Substitutions in a minibinder against a Muconolactone isomerase domain-containing protein

The target is a Muconolactone isomerase domain-containing protein from Bacteroidota.

Target sequence: MINITAVILTLKEDVKLEELADVLKHEQEVIAQWKQAGYIHDMYLREGRKGAVILFNELTELKVTDLVESLPLMPYFKPAEYLNLLK

Starting binder: MFDFENLEIGPPIVNAFPNLYTIFYRLRDRKTGEIYRLWVFIYLDENGNYLDDKSTVRSWGIEEKLEDEKDPEAHKEWGLKLGKKALEEYLAQ

Modelled complex:
Amino acid sequence: MINITAVILTLKEDVKLEELADVLKHEQEVIAQWKQAGYIHDMYLREGRKGAVILFNELTELKVTDLVESLPLMPYFKPAEYLNLLK
Amino acid sequence: MFDFENLEIGPPIVNAFPNLYTIFYRLRDRKTGEIYRLWVFIYLDENGNYLDDKSTVRSWGIEEKLEDEKDPEAHKEWGLKLGKKALEEYLAQ
Repeated sequence: MINITAVILTLKEDVKLEELADVLKHEQEVIAQWKQAGYIHDMYLREGRKGAVILFNELTELKVTDLVESLPLMPYFKPAEYLNLLK
Repeated sequence: MFDFENLEIGPPIVNAFPNLYTIFYRLRDRKTGEIYRLWVFIYLDENGNYLDDKSTVRSWGIEEKLEDEKDPEAHKEWGLKLGKKALEEYLAQ
């Protein structure tokens, strides 16, 4: 039994990602670090550039919240939604 | 806007990049118990000097109270000072 924390990220309505290329680059670097650390079970881009869904491996809710809220793009997202799942 | 005199400042989370450091704080208003979030984006030149004009500060409440972030520039001087302290401590390790 593996605990998975799913995080749903939704961009604020007025955000244009093409204007945030520098921030997005740094966001991608953080994601790459998480992948290298083994934190990421899987990740999906949402249709219509609405945001992303990230599945985290076996991390505490506190750890996942800290990681997610520190993302460079978080100021441009609505508050994240969290789902605790079992695999 | 924050009530700076009644603000509890949580521990920073520092993300390091080649030309950018992001520092994240949770802030708590002691009077209301409300939690705010603060992101400090500190850019450095190739020599390690602060680029304050490029650097930014962003903040908002827990939910969709984005109107409370009416003037991000009002927080900039305070936020950069706070973030620079955290960055300098991070780099000293």

All structures and binding effects here were computed, and only experiments could confirm them.

The first variant, E67K in the binder, ranked better than the starting design. Neither side chain at this loop position made steady contact with the target, so any benefit of the charge reversal was probably indirect. Elsewhere, binder W60 came to rest against target K78, and binder N19 lost its hydrogen bond to target H26. This variant became the template, the best design so far, on which further substitutions were made.

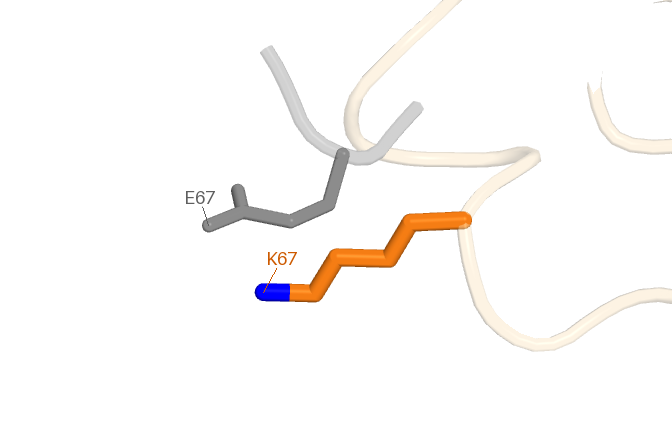
E67K, with no target residue near enough to draw; close-ups show old side chains in gray, new ones in orange and target residues in blue. Each close-up shows one of several predicted models, with close polar atoms joined by dashes; the description keeps to bonds found in a majority of the models.

N15G ranked worse than the template. The asparagine, on binder strand 2, had hydrogen-bonded to the backbone of target S70, whereas glycine held no lasting contact. Losing that bond is a likely cause, and glycine also tends to loosen a strand.

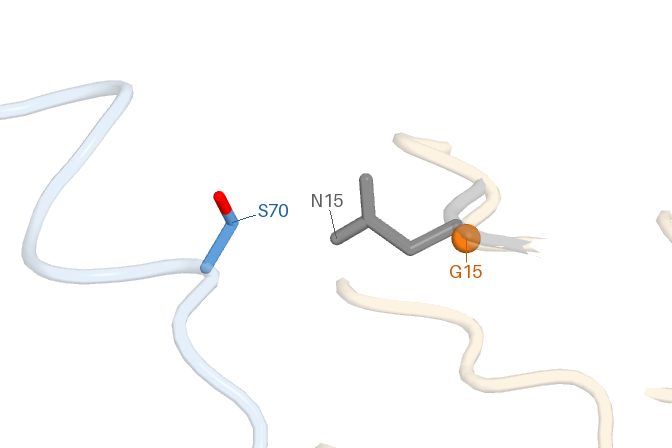
N15G beside target S70.

For I13R, the predicted effect was strongly negative. The isoleucine, also on strand 2, had lain against target S70, and with arginine the complex could not be modelled reliably. A long, charged side chain may fit poorly where a compact one had sat against the target helix.

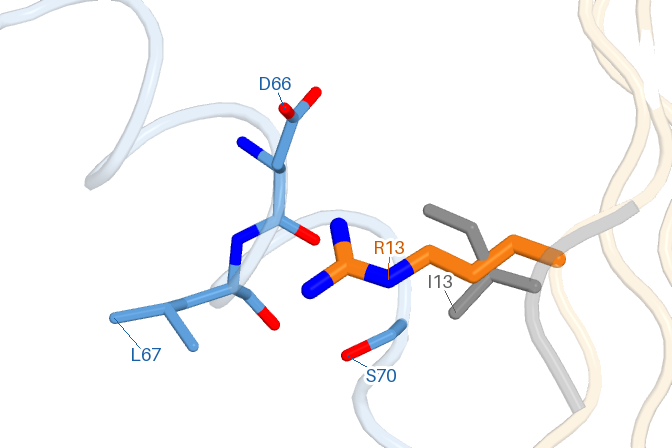
I13R with target D66, L67 and S70.

L20F/R37F ranked far lower and left the binder's placement uncertain. In the template, binder L20 had leaned on target H26, while binder R37 lay along target E69 and formed a salt bridge with it. Phenylalanine adds bulk at the first site and cannot pair with a carboxylate at the second, so either could have been responsible.

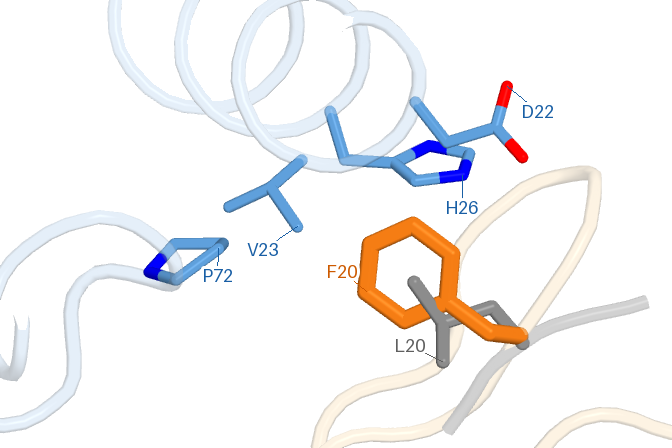
L20F, overlaid on the earlier pose, with target D22, V23, H26 and P72.

The calculation strongly disfavored W39D. This tryptophan on binder strand 4 had covered target M74 and P75 while hydrogen-bonding to the backbone of target E69. Aspartate offers neither the broad ring nor its NH donor, and would bring negative charge near E69, which may explain why no dependable binding arrangement emerged.

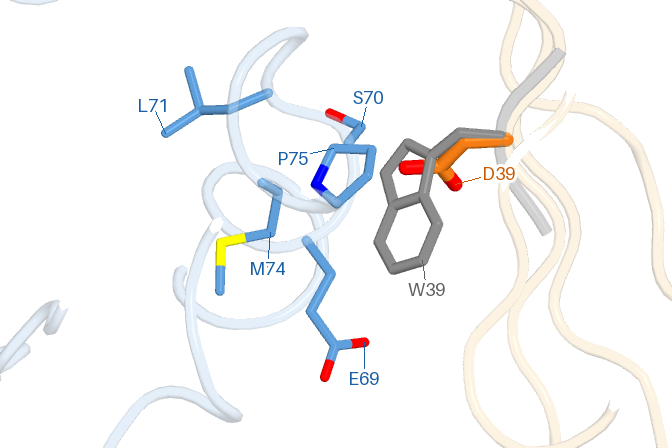
W39D, overlaid on the earlier pose, with target E69, S70, L71, M74 and P75.

R58L was expected to reduce affinity sharply. The arginine on binder strand 5 had rested against target P75, close to the like charge of target K12. Leucine removed that possible repulsion, yet the docking became uncertain. Arginine's reach or polar tip may have mattered more than the charge penalty.

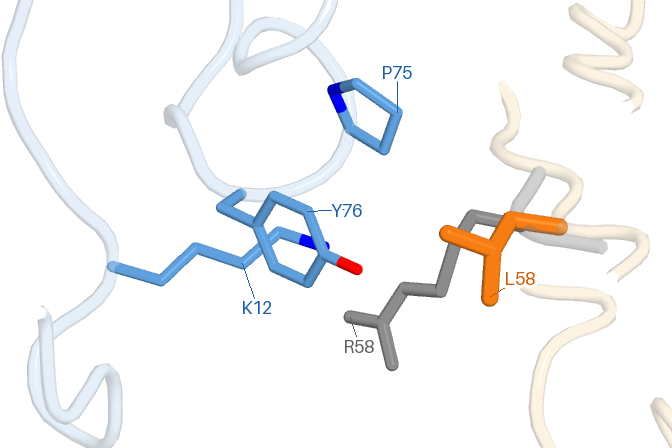
R58L with target K12, P75 and Y76.

D71E ranked higher and became the template, with K67 retained. Neither acid at this position in the binder's helix touched the target consistently. Binder R58 gained a hydrogen bond to target Y76 and binder W60 settled against target P75, though the contacts did not show how a longer side chain at 71 would cause this.

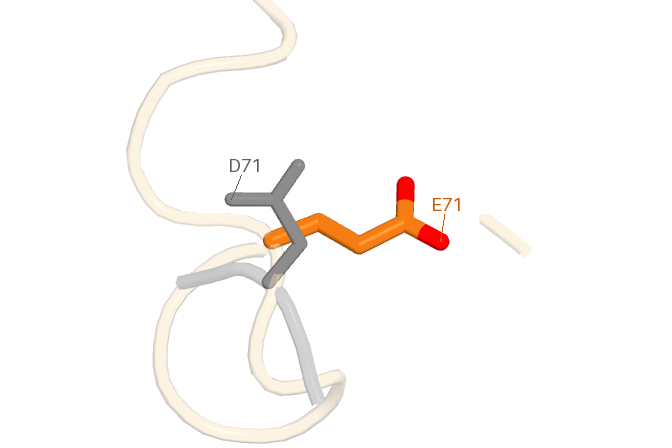
D71E, with no target residue near enough to draw.

F24Q ranked much worse, with no trustworthy model of the complex. The phenylalanine on binder strand 3 had lain across target E69 and S70. Although both are polar, their backbone and aliphatic carbons can support a flat ring, and flexible glutamine probably covered that surface poorly.

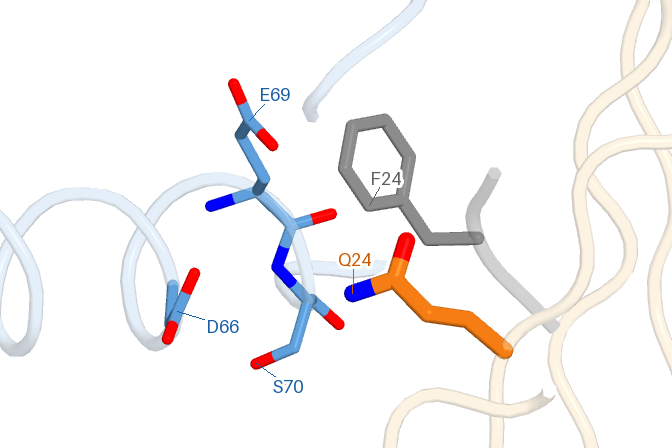
F24Q with target D66, E69 and S70.

F17H/Y43R was favored by the calculation, and both substitutions entered the template. Binder F17 had contacted target H26, E29, V30 and P72; histidine instead lay against K25, H26 and E29 and hydrogen-bonded to E29. On strand 4, binder Y43 had only grazed target D22, whereas arginine formed a salt bridge with it. Binder N15 added contacts with target H26 and V30, and binder L20 with target D22, while the bond from binder R58 to target Y76 disappeared. Both new side chains suited their acidic neighbors, so the credit could not be divided.

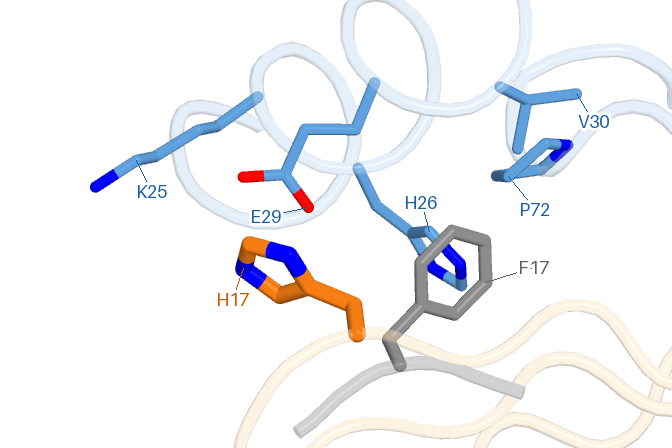
F17H with target K25, H26, E29, V30 and P72.

The predicted effect of W60N was negative. On binder strand 5, the tryptophan had by now spread over target M74, P75, K78 and P79 and hydrogen-bonded to the P75 backbone. Asparagine merely brushed target K12. Other contacts came and went, including a restored bond between binder R58 and target Y76, but apparently did not make up for the missing ring.

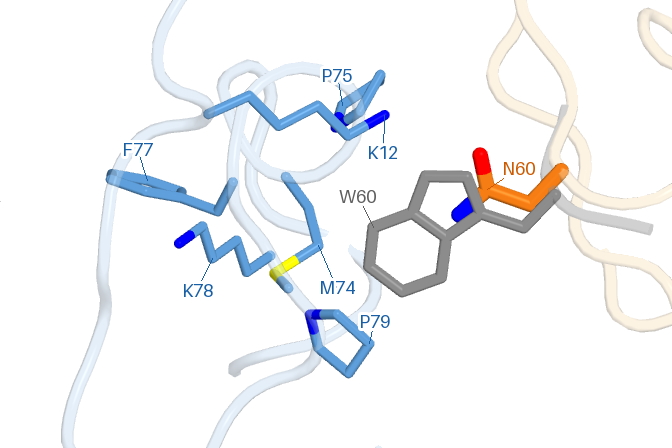
W60N with target K12, M74, P75, F77, K78 and P79.

P18G/I35E ranked far below the template, which the contacts did little to explain. Binder P18, in a loop, had only skimmed target E29, and glycine made no steady contact; nor did either residue at binder position 35. A floppier loop or a less stable strand 4 might have been involved.

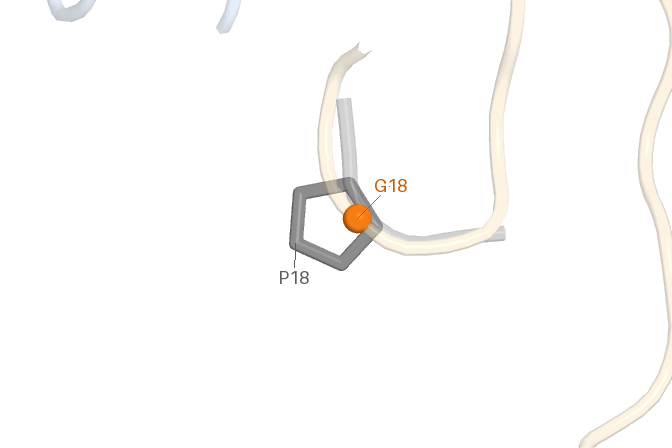
P18G, with the old binder overlaid on the new pose and no target residue near enough to draw.

H17A/F41H was expected to enhance affinity, and the pair was carried forward. Alanine at binder position 17 kept contact with target H26 but gave up K25 and E29, hydrogen bond included. On strand 4, binder F41 had nestled against target V23, P72 and P75, while histidine hydrogen-bonded to the P72 backbone. Binder R37 also lay more closely along target E69. A proline's carbonyl is a good acceptor for a histidine NH, making the new bond a plausible contributor, but neither substitution was tried alone.

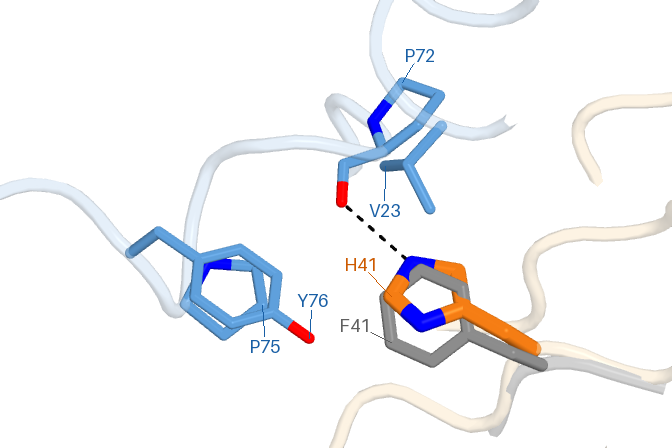
F41H with target V23, P72, P75 and Y76.

N15L/F24Q was heavily disfavored and could not be docked with confidence. Binder N15 had touched target V30 and hydrogen-bonded to target S70 and, through a backbone bond, H26; leucine has no polar side chain to offer S70. The binder also lost the F24 ring over target E69 and S70. Since F24Q alone had already ranked much worse, this said little about leucine at 15.

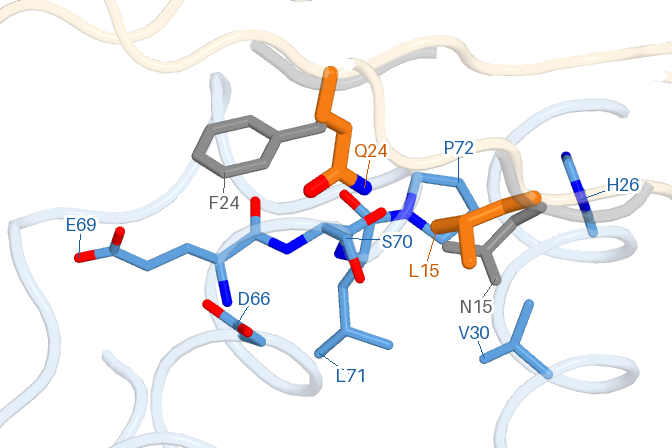
N15L/F24Q, overlaid on the earlier pose, with target H26, V30, D66, E69, S70, L71 and P72.

A16F/W60F ranked lower. Binder A16 had been at the fringe of target H26 and Q33, and the phenylalanine variant gained a backbone hydrogen bond with Q33. Binder F60, however, reached only target K12 and P75, losing tryptophan's contacts with M74, K78 and P79 and its bond to the P75 backbone. Together with W60N, this suggested a need for the larger ring and its NH, though A16F may have contributed.

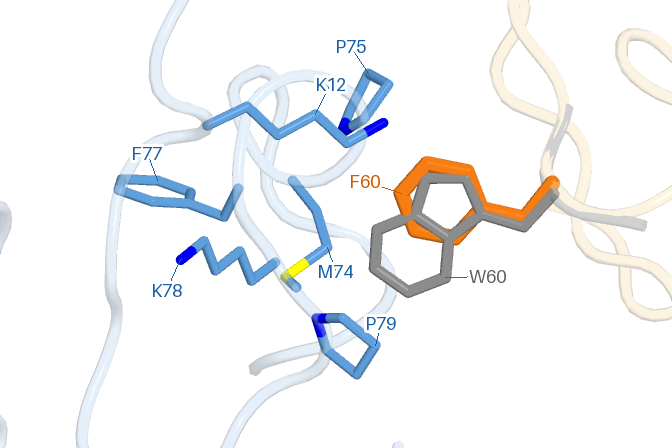
W60F with target K12, M74, P75, F77, K78 and P79.

With R26Y/R37N, predicted affinity fell steeply. Binder R26, on strand 3, had formed salt bridges with target D66 and E69, and binder R37 with E69. Tyrosine found no stable partner, and asparagine came only within grazing distance of target S70. Binder L20 also lost contact with target D22, and binder W60 its bond to target P75. Removing both positive charges from this acidic patch probably cost the binder an anchor.

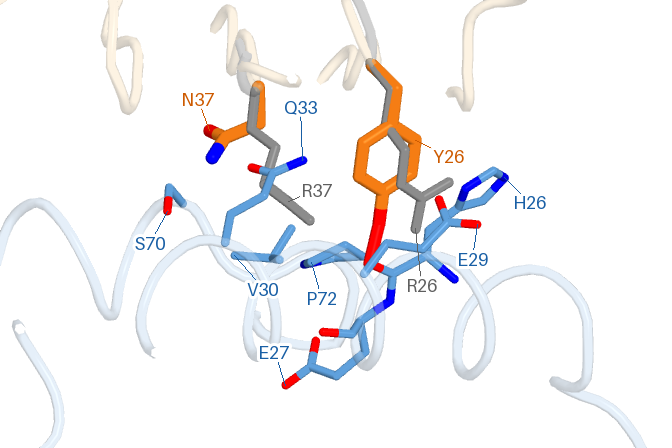
R26Y/R37N, with the old binder overlaid on the new pose, near target H26, E27, E29, V30, Q33, S70 and P72.

I13L ranked worse, even though both side chains sat against target D66 and S70. The contacts therefore gave no clear reason. Isoleucine's beta branching suits a strand and may fit this surface more closely, which would also agree with the I13R result.

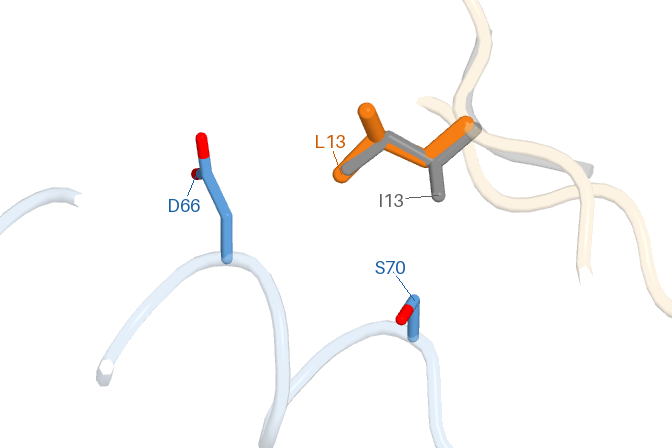
I13L with target D66 and S70.

A16N/R37F had a strongly negative predicted effect, leaving the binding mode unresolved. Binder A16 had made only marginal contact with target H26 and Q33, whereas binder R37 had supplied a salt bridge to target E69. Every variant that replaced R37 ranked far lower, which pointed to that arginine, but each also carried another substitution.

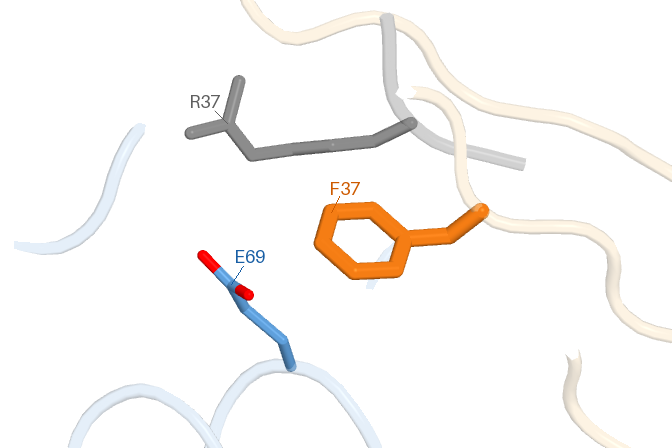
R37F beside target E69.

The best design overall was the template carrying H17A/F41H/Y43R/E67K/D71E. It ranked far better than the start, and its interface was predicted with confidence.

Final binder: MFDFENLEIGPPIVNAAPNLYTIFYRLRDRKTGEIYRLWVHIRLDENGNYLDDKSTVRSWGIEEKLKDEKEPEAHKEWGLKLGKKALEEYLAQ

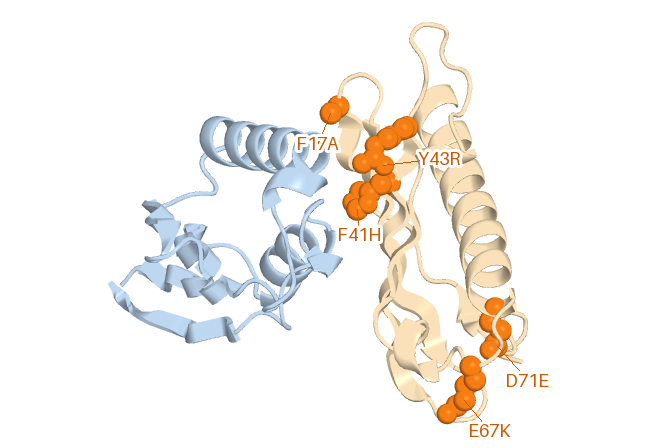
The final complex, with the target pale blue, the binder pale orange and side chains that differ from the start as orange spheres.

The predictions favored a binder whose strands cover the target from D66 to P79. Single substitutions gave the clearest support to binder I13 against target D66 and S70, N15 hydrogen-bonding to S70, an aromatic F24 over E69 and S70, and R58 beside P75. They also supported tryptophans at binder positions 39 and 60, each covering the hydrophobic surface around target M74 and P75 while bonding to the target backbone.

Paired substitutions, which are less conclusive, favored binder arginines at 26 and 37 for the target's acidic D66 and E69, and at 43 for target D22. They also favored a hydrogen-bonding histidine at binder 41 facing the backbone of target P72, with alanine sufficient at binder 17 beside target H26. Binder K67 and E71 were preferred without steady target contacts.

The calculations argued against shrinking the rings at binder 24, 39 and 60, neutralizing the arginines facing D66 and E69, or placing glycine at 15. Even reasonable-looking leucines were disfavored at binder positions 13 and 58.